Researcher: The binder covers a largely loop-built surface on a bacterial glutaredoxin family protein, where aspartates lie among aromatic and aliphatic side chains.

The target sequence is MSNQNRLIVYYREGCHLCEQMVASLHQEQVKHQASVQFEIEIIDIDDDPELVQKYDVDVPVVMYQNEVIFYHFFDAEEFKNTLRYFQHKTPLKKMK

The starting design, a helical minibinder of 83 residues, is SSRRLRRKLLRTIRKIIDFVRRVAAGGASFRDLRRVALSLPDFYREFVRILRPSDRARRRLRDFVMAVISALHDYFEAARRAQ

A model of the two together, with the target as the first chain:
């Protein structure tokens, strides 16, 4: 059974913004663990030429359900919308 | 064409200057940071598409673009904390 509360982080080694993003997401994971659980999958773009072509200047990229939710910086306001999806299972399209 | 790339560079520089001025005035938002930061990948992609640089030149531009994005973030955060 696939995990619907899964974030994919496209990332590069040595990328300061990438390290900050992952740290922020892990802090949110711990902070909210009593109410909602989600997974963080990290993908090193340098392992795949197609990912490099796509995200070379966009990393870190955080995706949920094939939609980008952040580029470059953790956005606490935007992440509140993501938390609502985890807690209420509302698709991203309906969160207008 | 190189004229189109030159115009995109000048537009990107103008966005950066406008953002820096808004930060200095205490009026910049995180949304403003995000918008100006995203203009740098746009310039990078046009540069690569039009000039077809060597891999070395491309990686140097990439590193520069990422450094500018990081510097804009650091400037924004430093100014916000000083408020």
């Amino acid at each position: 059974m696939s995990n619907q509360n899964r974030l994919i982080v496209y990332y590069r080694e040595g990328c300061h913004l990438c390290e900050q993003m992952v740290a922020s997401l892990h802090q949110e994971q711990v902070k909210h663990q009593a109410s909602v659980q989600f997974e963080i999958e990290i993908i090193d773009i340098d392992d795949d030429p197609e990912l490099v072509q796509k995200y070379d200047v966009d990393v870190p990229v955080v995706m949920y359900q094939n939609e980008v939710i952040f580029y470059h910086f953790f956005d606490a306001e935007e992440f509140k919308n993501t938390l609502r999806y985890f807690q209420h299972k509302t698709p991203l399209k309906k969160m207008k | 064409s190189s004229r189109r790339l030159r115009r995109k560079l000048l537009r990107t520089i103008r966005k950066i200057i406008d953002f820096v001025r808004r930060v200095a005035a205490g009026g910049a938002s995180f949304r403003d940071l995000r918008r100006v930061a995203l203009s740098l990948p746009d310039f990078y992609r046009e540069f690569v598409r039009i000039l077809r640089p060597s891999d070395r030149a491309r990686r140097r531009l990439r590193d520069f673009v990422m450094a500018v994005i990081s510097a804009l973030h650091d400037y924004f955060e430093a100014a916000r904390r000083a408020q």

Modeller: Its second and third helices face that surface. Every structure, and every gain, loss or tie in binding, is computed rather than measured.

Researcher: The first round is Y44D+R62Y+V65Y. All three original residues touch target Val57. Tyr44 also hydrogen-bonds to target Asp56, while Arg62 forms a salt bridge there, close to target Arg12. What happens?

Modeller: Predicted binding is much weaker, and no reliable pose emerges. Placing an acid near Asp56, removing a salt bridge and crowding Val57 could each contribute.

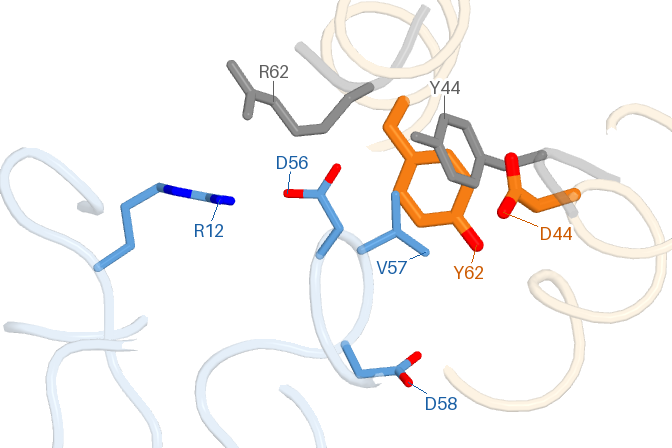
R62Y and Y44D, overlaid on the earlier pose, with old side chains gray, new ones orange, and target Arg12, Asp56, Val57 and Asp58 blue. Throughout, dashed lines are the polar contacts of just the one model drawn; only those that persist from model to model count as bonds in the text.

Researcher: And K8M+M66Y? Lys8 in helix 1 makes no lasting target contact; Met66 in helix 3 rests against target Val57 and Val59.

Modeller: This is predicted to bind better and becomes the baseline. Tyr66 touches target Leu17 and Val57 and hydrogen-bonds to the backbone of Val57 and Val59. Elsewhere, binder Arg80 pairs with target Asp75. Met8 stays out of contact, so tyrosine's combination of ring and hydroxyl is the likelier cause, though it isn't tested alone.

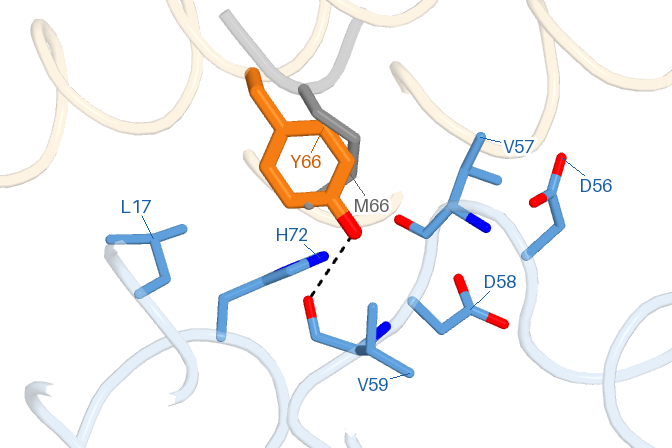
M66Y beside target Leu17, Val57 and Val59.

Researcher: What about A37G+R45Y in helix 2? Ala37 sits against target Phe73, and Arg45 pairs with target Asp58.

Modeller: The pair is predicted to diminish binding. Gly37 only grazes target Tyr71 and His72, while Tyr45 hydrogen-bonds to Asp58 and nearby backbone. Those bonds may not repay the lost charge pairing and alanine's packing.

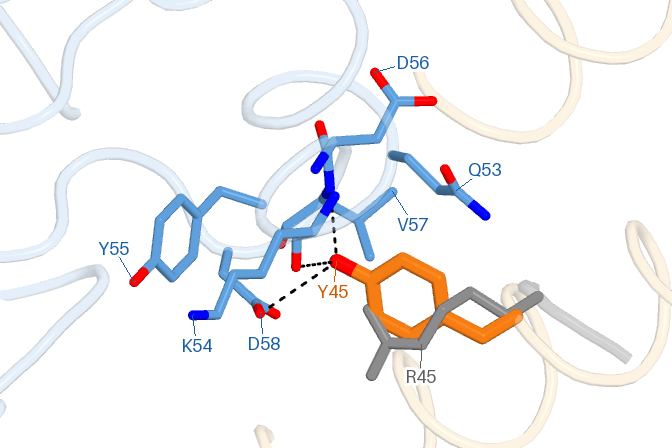
R45Y with the target stretch from Gln53 to Asp58.

Researcher: Y44H+R45K+Y66M changes the residues that bond to target Asp56, Asp58 and the valine backbones, respectively. How does it fare?

Modeller: It is a poorer predicted binder. His44 touches target Val57 without bonding to Asp56, Lys45 keeps the salt bridge, and Met66 packs without the backbone bonds. Losing Tyr66 is a plausible cause, consistent with the second round.

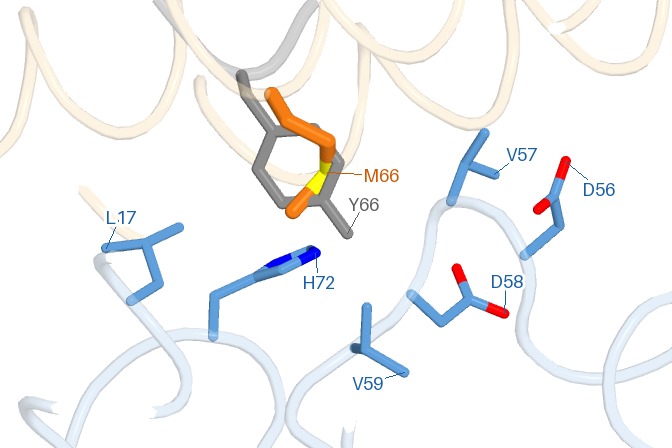
Y66M near target Leu17, Val57 and Val59.

Researcher: In L33I+L38A+H73D, binder Leu33 and His73 start against target Phe73, and Leu38 against target Tyr71. The result?

Modeller: It is predicted to bind far more weakly. Ile33 and Asp73 still reach Phe73, but Ala38 hardly meets Tyr71, and binder Ile69 loses target His72. A carboxylate against a hydrophobic ring may be costly, as may the altered packing.

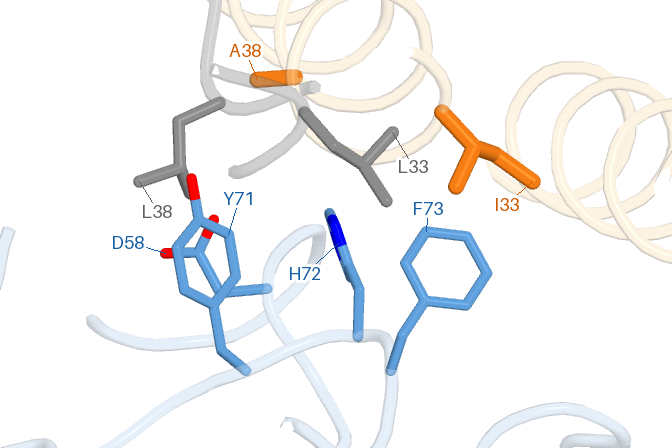
L38A and L33I with target Tyr71, His72 and Phe73.

Researcher: What of I69V+S70G in helix 3? Binder Ile69 contacts target His72 and Phe73, while Ser70 just brushes target Leu17.

Modeller: Predicted binding is far weaker. Val69 keeps only Phe73, and Gly70 has no stable contact. The shorter side chain probably underfills the interface, and glycine may loosen the helix.

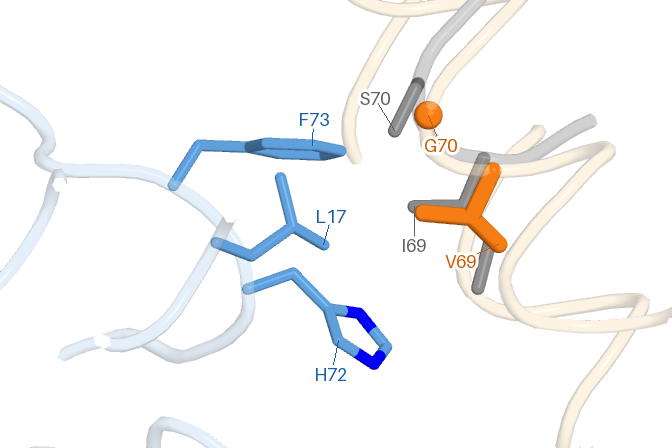
I69V and S70G facing target Leu17, His72 and Phe73.

Researcher: And F30L+R45K+H73M? Phe30 in helix 2 lies against target Phe70, Phe73, Asp75 and Glu78. Binder Arg45 pairs with target Asp58, and His73 meets target Phe73.

Modeller: That is predicted to bind worse. Leu30 retains only Asp75, whereas Lys45 and Met73 keep their predecessors' partners. I suspect the loss of the broad ring at position 30.

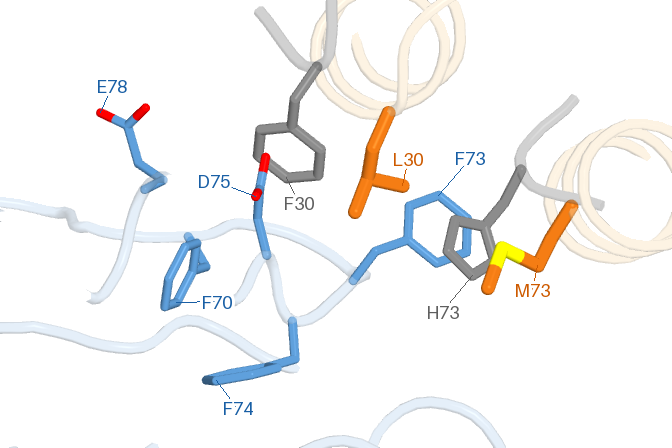
F30L and H73M with target Phe70, Phe73, Asp75 and Glu78.

Researcher: F30L+Y44F+H73W alters those same two neighbours of target Phe73, plus Tyr44, which bonds to target Asp56. What follows?

Modeller: Weaker predicted binding. Leu30 again touches only target Asp75, Phe44 keeps target Val57 but lacks the bonding hydroxyl, and Trp73 stays on Phe73. The shared F30L is suggestive, though neither round isolates it.

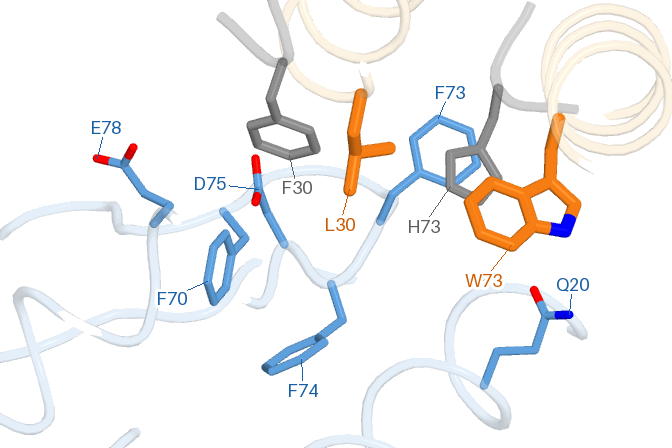
F30L and H73W with target Gln20, Phe70, Phe73 and Asp75.

Researcher: How about L33I+R80F? Leu33 touches target Phe73, and Arg80 in helix 3 forms a salt bridge with target Asp75.

Modeller: It is a much poorer predicted binder, with no dependable pose to read contacts from. Phenylalanine cannot pair with an acid, and isoleucine, branching close to the backbone, may fit this helical site badly.

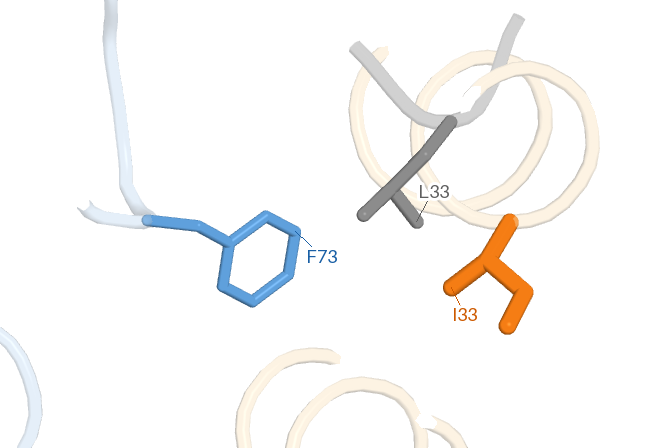
L33I beside target Phe73.

Researcher: L38Y+R45Y replaces the leucine on target Tyr71 and the arginine paired with target Asp58. How does that compare?

Modeller: It is predicted to bind much worse. Yet Tyr38 hydrogen-bonds to Tyr71's backbone, and Tyr45 to Asp58 and the backbone of target Val57. The contacts don't readily explain so large a drop, although both R45Y variants remove a positive charge beside an acid.

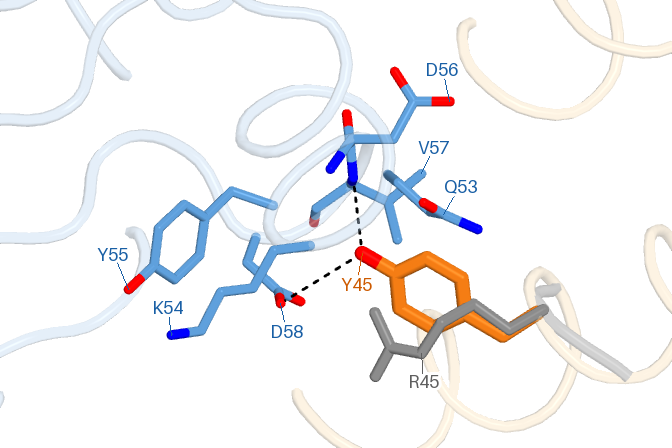
R45Y alongside target Asp56, Val57 and Asp58.

Researcher: And F30N+R34N? In the baseline, Phe30 covers the patch around target Phe73, and Arg34 leans on target Tyr71.

Modeller: Together they are predicted to diminish binding sharply. Asn30 hydrogen-bonds to target Asp75 but gives up the aromatic contacts, and Asn34 merely skims Tyr71 and Phe73. Short polar side chains seem a poor cover for these rings.

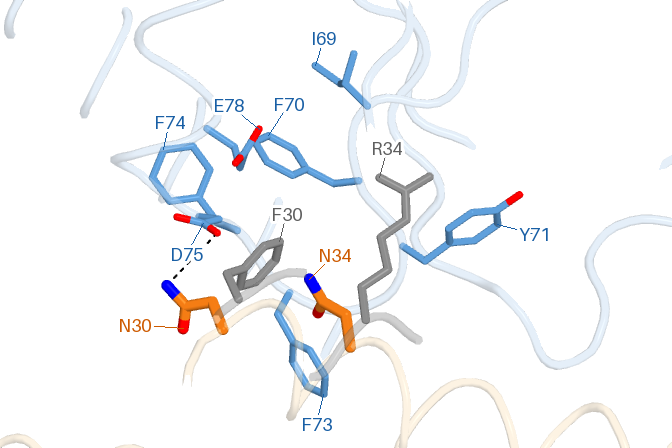
F30N and R34N near target Phe70, Tyr71, Phe73 and Asp75.

Researcher: What does F30Y+R62M do? Phe30 has that same patch; Arg62 touches target Val57 and pairs with target Asp56, near the like-charged Arg12.

Modeller: Predicted binding is about unchanged, so the baseline stays. Tyr30 hydrogen-bonds to the backbone of target Phe73, and binder Arg31 pairs with target Glu78. Met62 keeps Val57, but Asp56 loses both that salt bridge and its bond from binder Tyr44. Gains and losses may cancel.

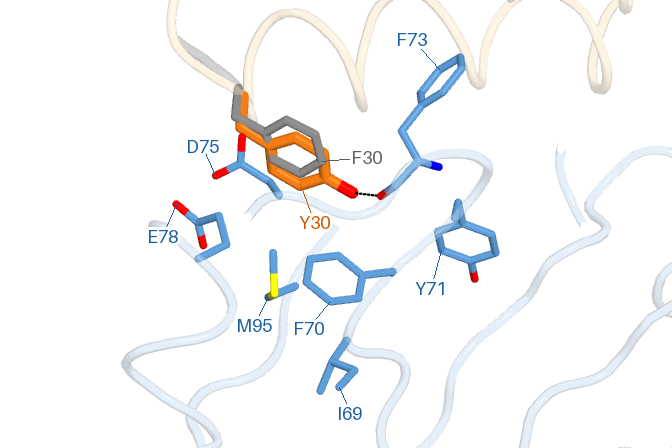
F30Y among target Phe70, Phe73, Asp75 and Glu78.

Researcher: Take R34K+Y44H+R45K. On the target, Arg34 touches Tyr71, Tyr44 meets Asp56 and Val57, and Arg45 pairs with Asp58. What is the prediction?

Modeller: It is predicted to bind more tightly, and all three mutations enter the baseline. Lys34 forms a salt bridge with target Asp75, as binder Arg80 loses its own. His44 and Lys45 both touch Val57, and Lys45 retains Asp58. Binder Ile69 trades target His72 for Leu17. Lysine's reach may suit these acids, though no single mutation can claim the gain. Since Y44H+R45K also appears in round four, Y66M looks more responsible for that setback.

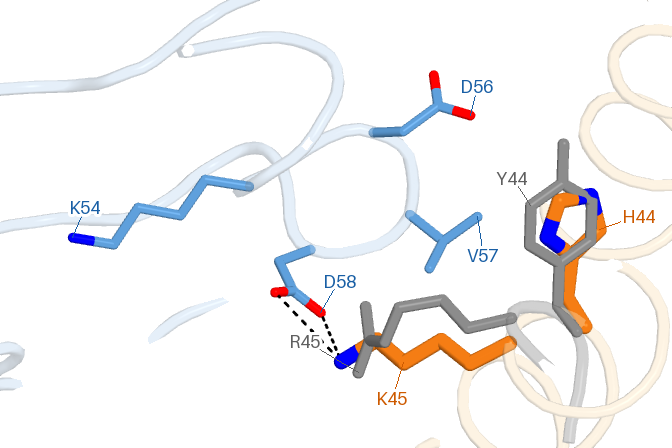
R45K and Y44H with target Lys54, Asp56, Val57 and Asp58.

Researcher: And K45P+I69T? Lys45 meets target Val57 and Asp58; binder Ile69 rests on target Leu17 and Phe73.

Modeller: This is predicted to bind far worse, and its pose is uncertain. Proline removes the charge and probably distorts helix 2, while threonine brings a smaller, polar group to a hydrophobic site.

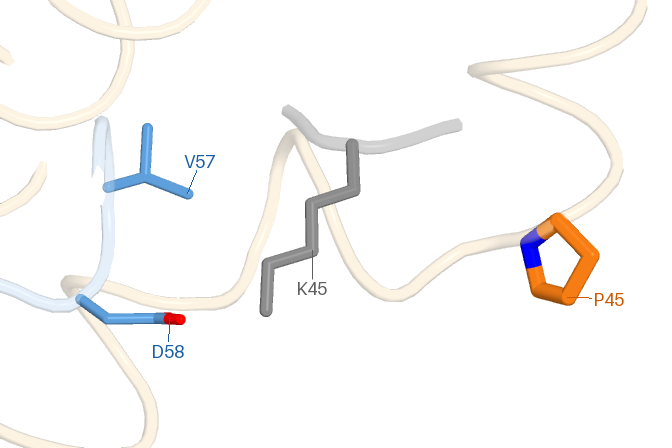
K45P, overlaid on the earlier pose, beside target Val57 and Asp58.

Researcher: What about Y66D+H73Y? Tyr66 contacts target Leu17, Val57 and Val59, bonding to both valine backbones, and binder His73 touches target Phe73.

Modeller: Predicted binding is much weaker. Asp66 scarcely reaches Val57, although Tyr73 adds target Leu17 and Gln20. That extra contact probably cannot offset losing Tyr66 and placing a negative charge beside an acidic loop.

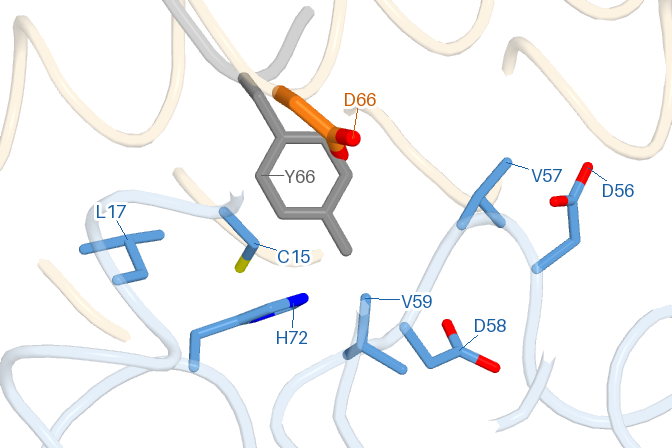
Y66D with target Leu17 and the loop from Asp56 to Val59.

Researcher: L38Q+P41G falls in helix 2, where Leu38 touches target Tyr71 and Pro41 touches target Val57 and His72. How does it do?

Modeller: It is predicted to boost binding and becomes the baseline. Gln38 only brushes Tyr71, and Gly41 Val57, so the contacts don't explain the gain. Removing a proline might relieve strain in the helix, but that is conjecture.

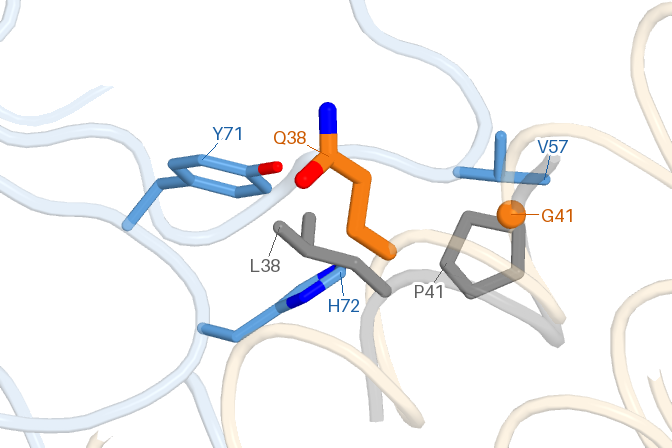
P41G and L38Q near target Val57, Tyr71 and His72.

Researcher: And K45R+R58K? Binder Lys45 touches target Val57 and pairs with Asp58, while binder Arg58 in helix 3 pairs with target Asp56.

Modeller: The variant is predicted to bind more weakly. Arg45 keeps both partners, but Lys58 makes no persistent contact. Lysine is probably too short here, despite having the same charge.

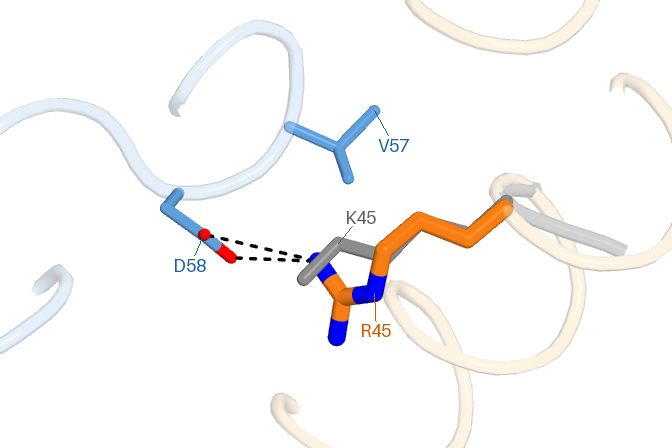
K45R beside target Val57 and Asp58.

Researcher: What happens with F30Y+L33M+K34W? Phe30 touches target Phe73 and Asp75, Leu33 touches that same ring, and Lys34 pairs with that acid.

Modeller: It is a far poorer predicted binder, and the pose shifts. Tyr30 gains backbone hydrogen bonds and Trp34 meets target Val68 and Tyr71, but Met33 and binder Ala37 leave Phe73, and the Lys34 salt bridge goes. The bulkier side chains may displace helix 2.

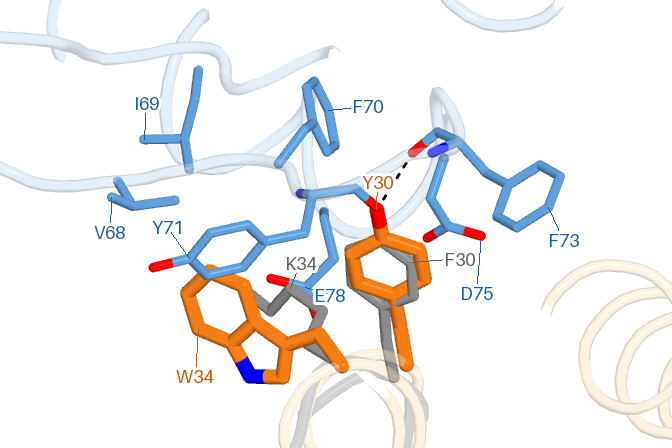
F30Y and K34W, with the old binder overlaid on the new pose, near target Val68, Tyr71, Phe73 and Asp75.

Researcher: Which design comes out best overall?

Modeller: The one from round sixteen, carrying K8M+R34K+L38Q+P41G+Y44H+R45K+M66Y. It is predicted to bind far better than the start, with a confidently modelled interface.

Its sequence is SSRRLRRMLLRTIRKIIDFVRRVAAGGASFRDLKRVAQSLGDFHKEFVRILRPSDRARRRLRDFVYAVISALHDYFEAARRAQ

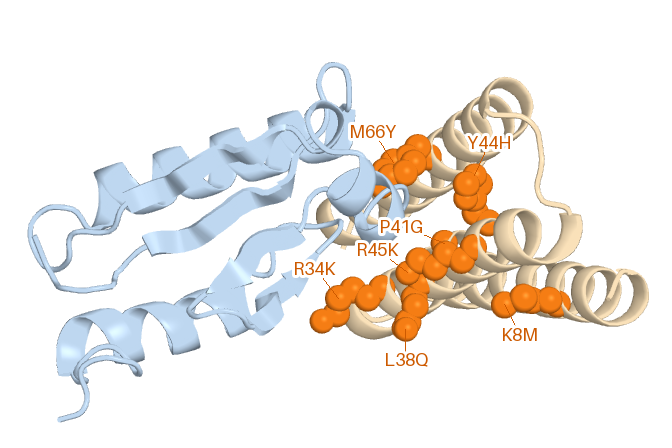
The final complex, with the target pale blue, the binder pale orange, and side chains that differ from the start as orange spheres.

Researcher: So what does this target want from a binder?

Modeller: The predictions favor close packing around target Phe73, supplied by binder Phe30, Leu33, Ala37, Ile69 and His73. That suggests an aromatic ring at 30, leucine at 33, a small side chain at 37 and a full-sized hydrophobe at 69. They also favor tyrosine at 66, which lies against target Leu17 while hydrogen-bonding to the backbone of Val57 and Val59. Binder His44 helps cover Val57, and its predecessor's hydrogen bond appears dispensable.

Around this core, they favor positive side chains that reach the target's acids: Lys34 for Asp75, Lys45 for Asp58, and Arg58 and Arg62 for Asp56. Binder positions 38 and 41 seem to need little contact.

Because the mutations come in groups, the cautions are inferences. The predictions disfavor designs with aspartate at binder position 44, 66 or 73, smaller residues at 30 or 69, substitutes for Leu33, tyrosine or proline at 45, or lysine at 58. Extra hydrogen bonds do not reliably improve predicted binding when they cost packing or a salt bridge.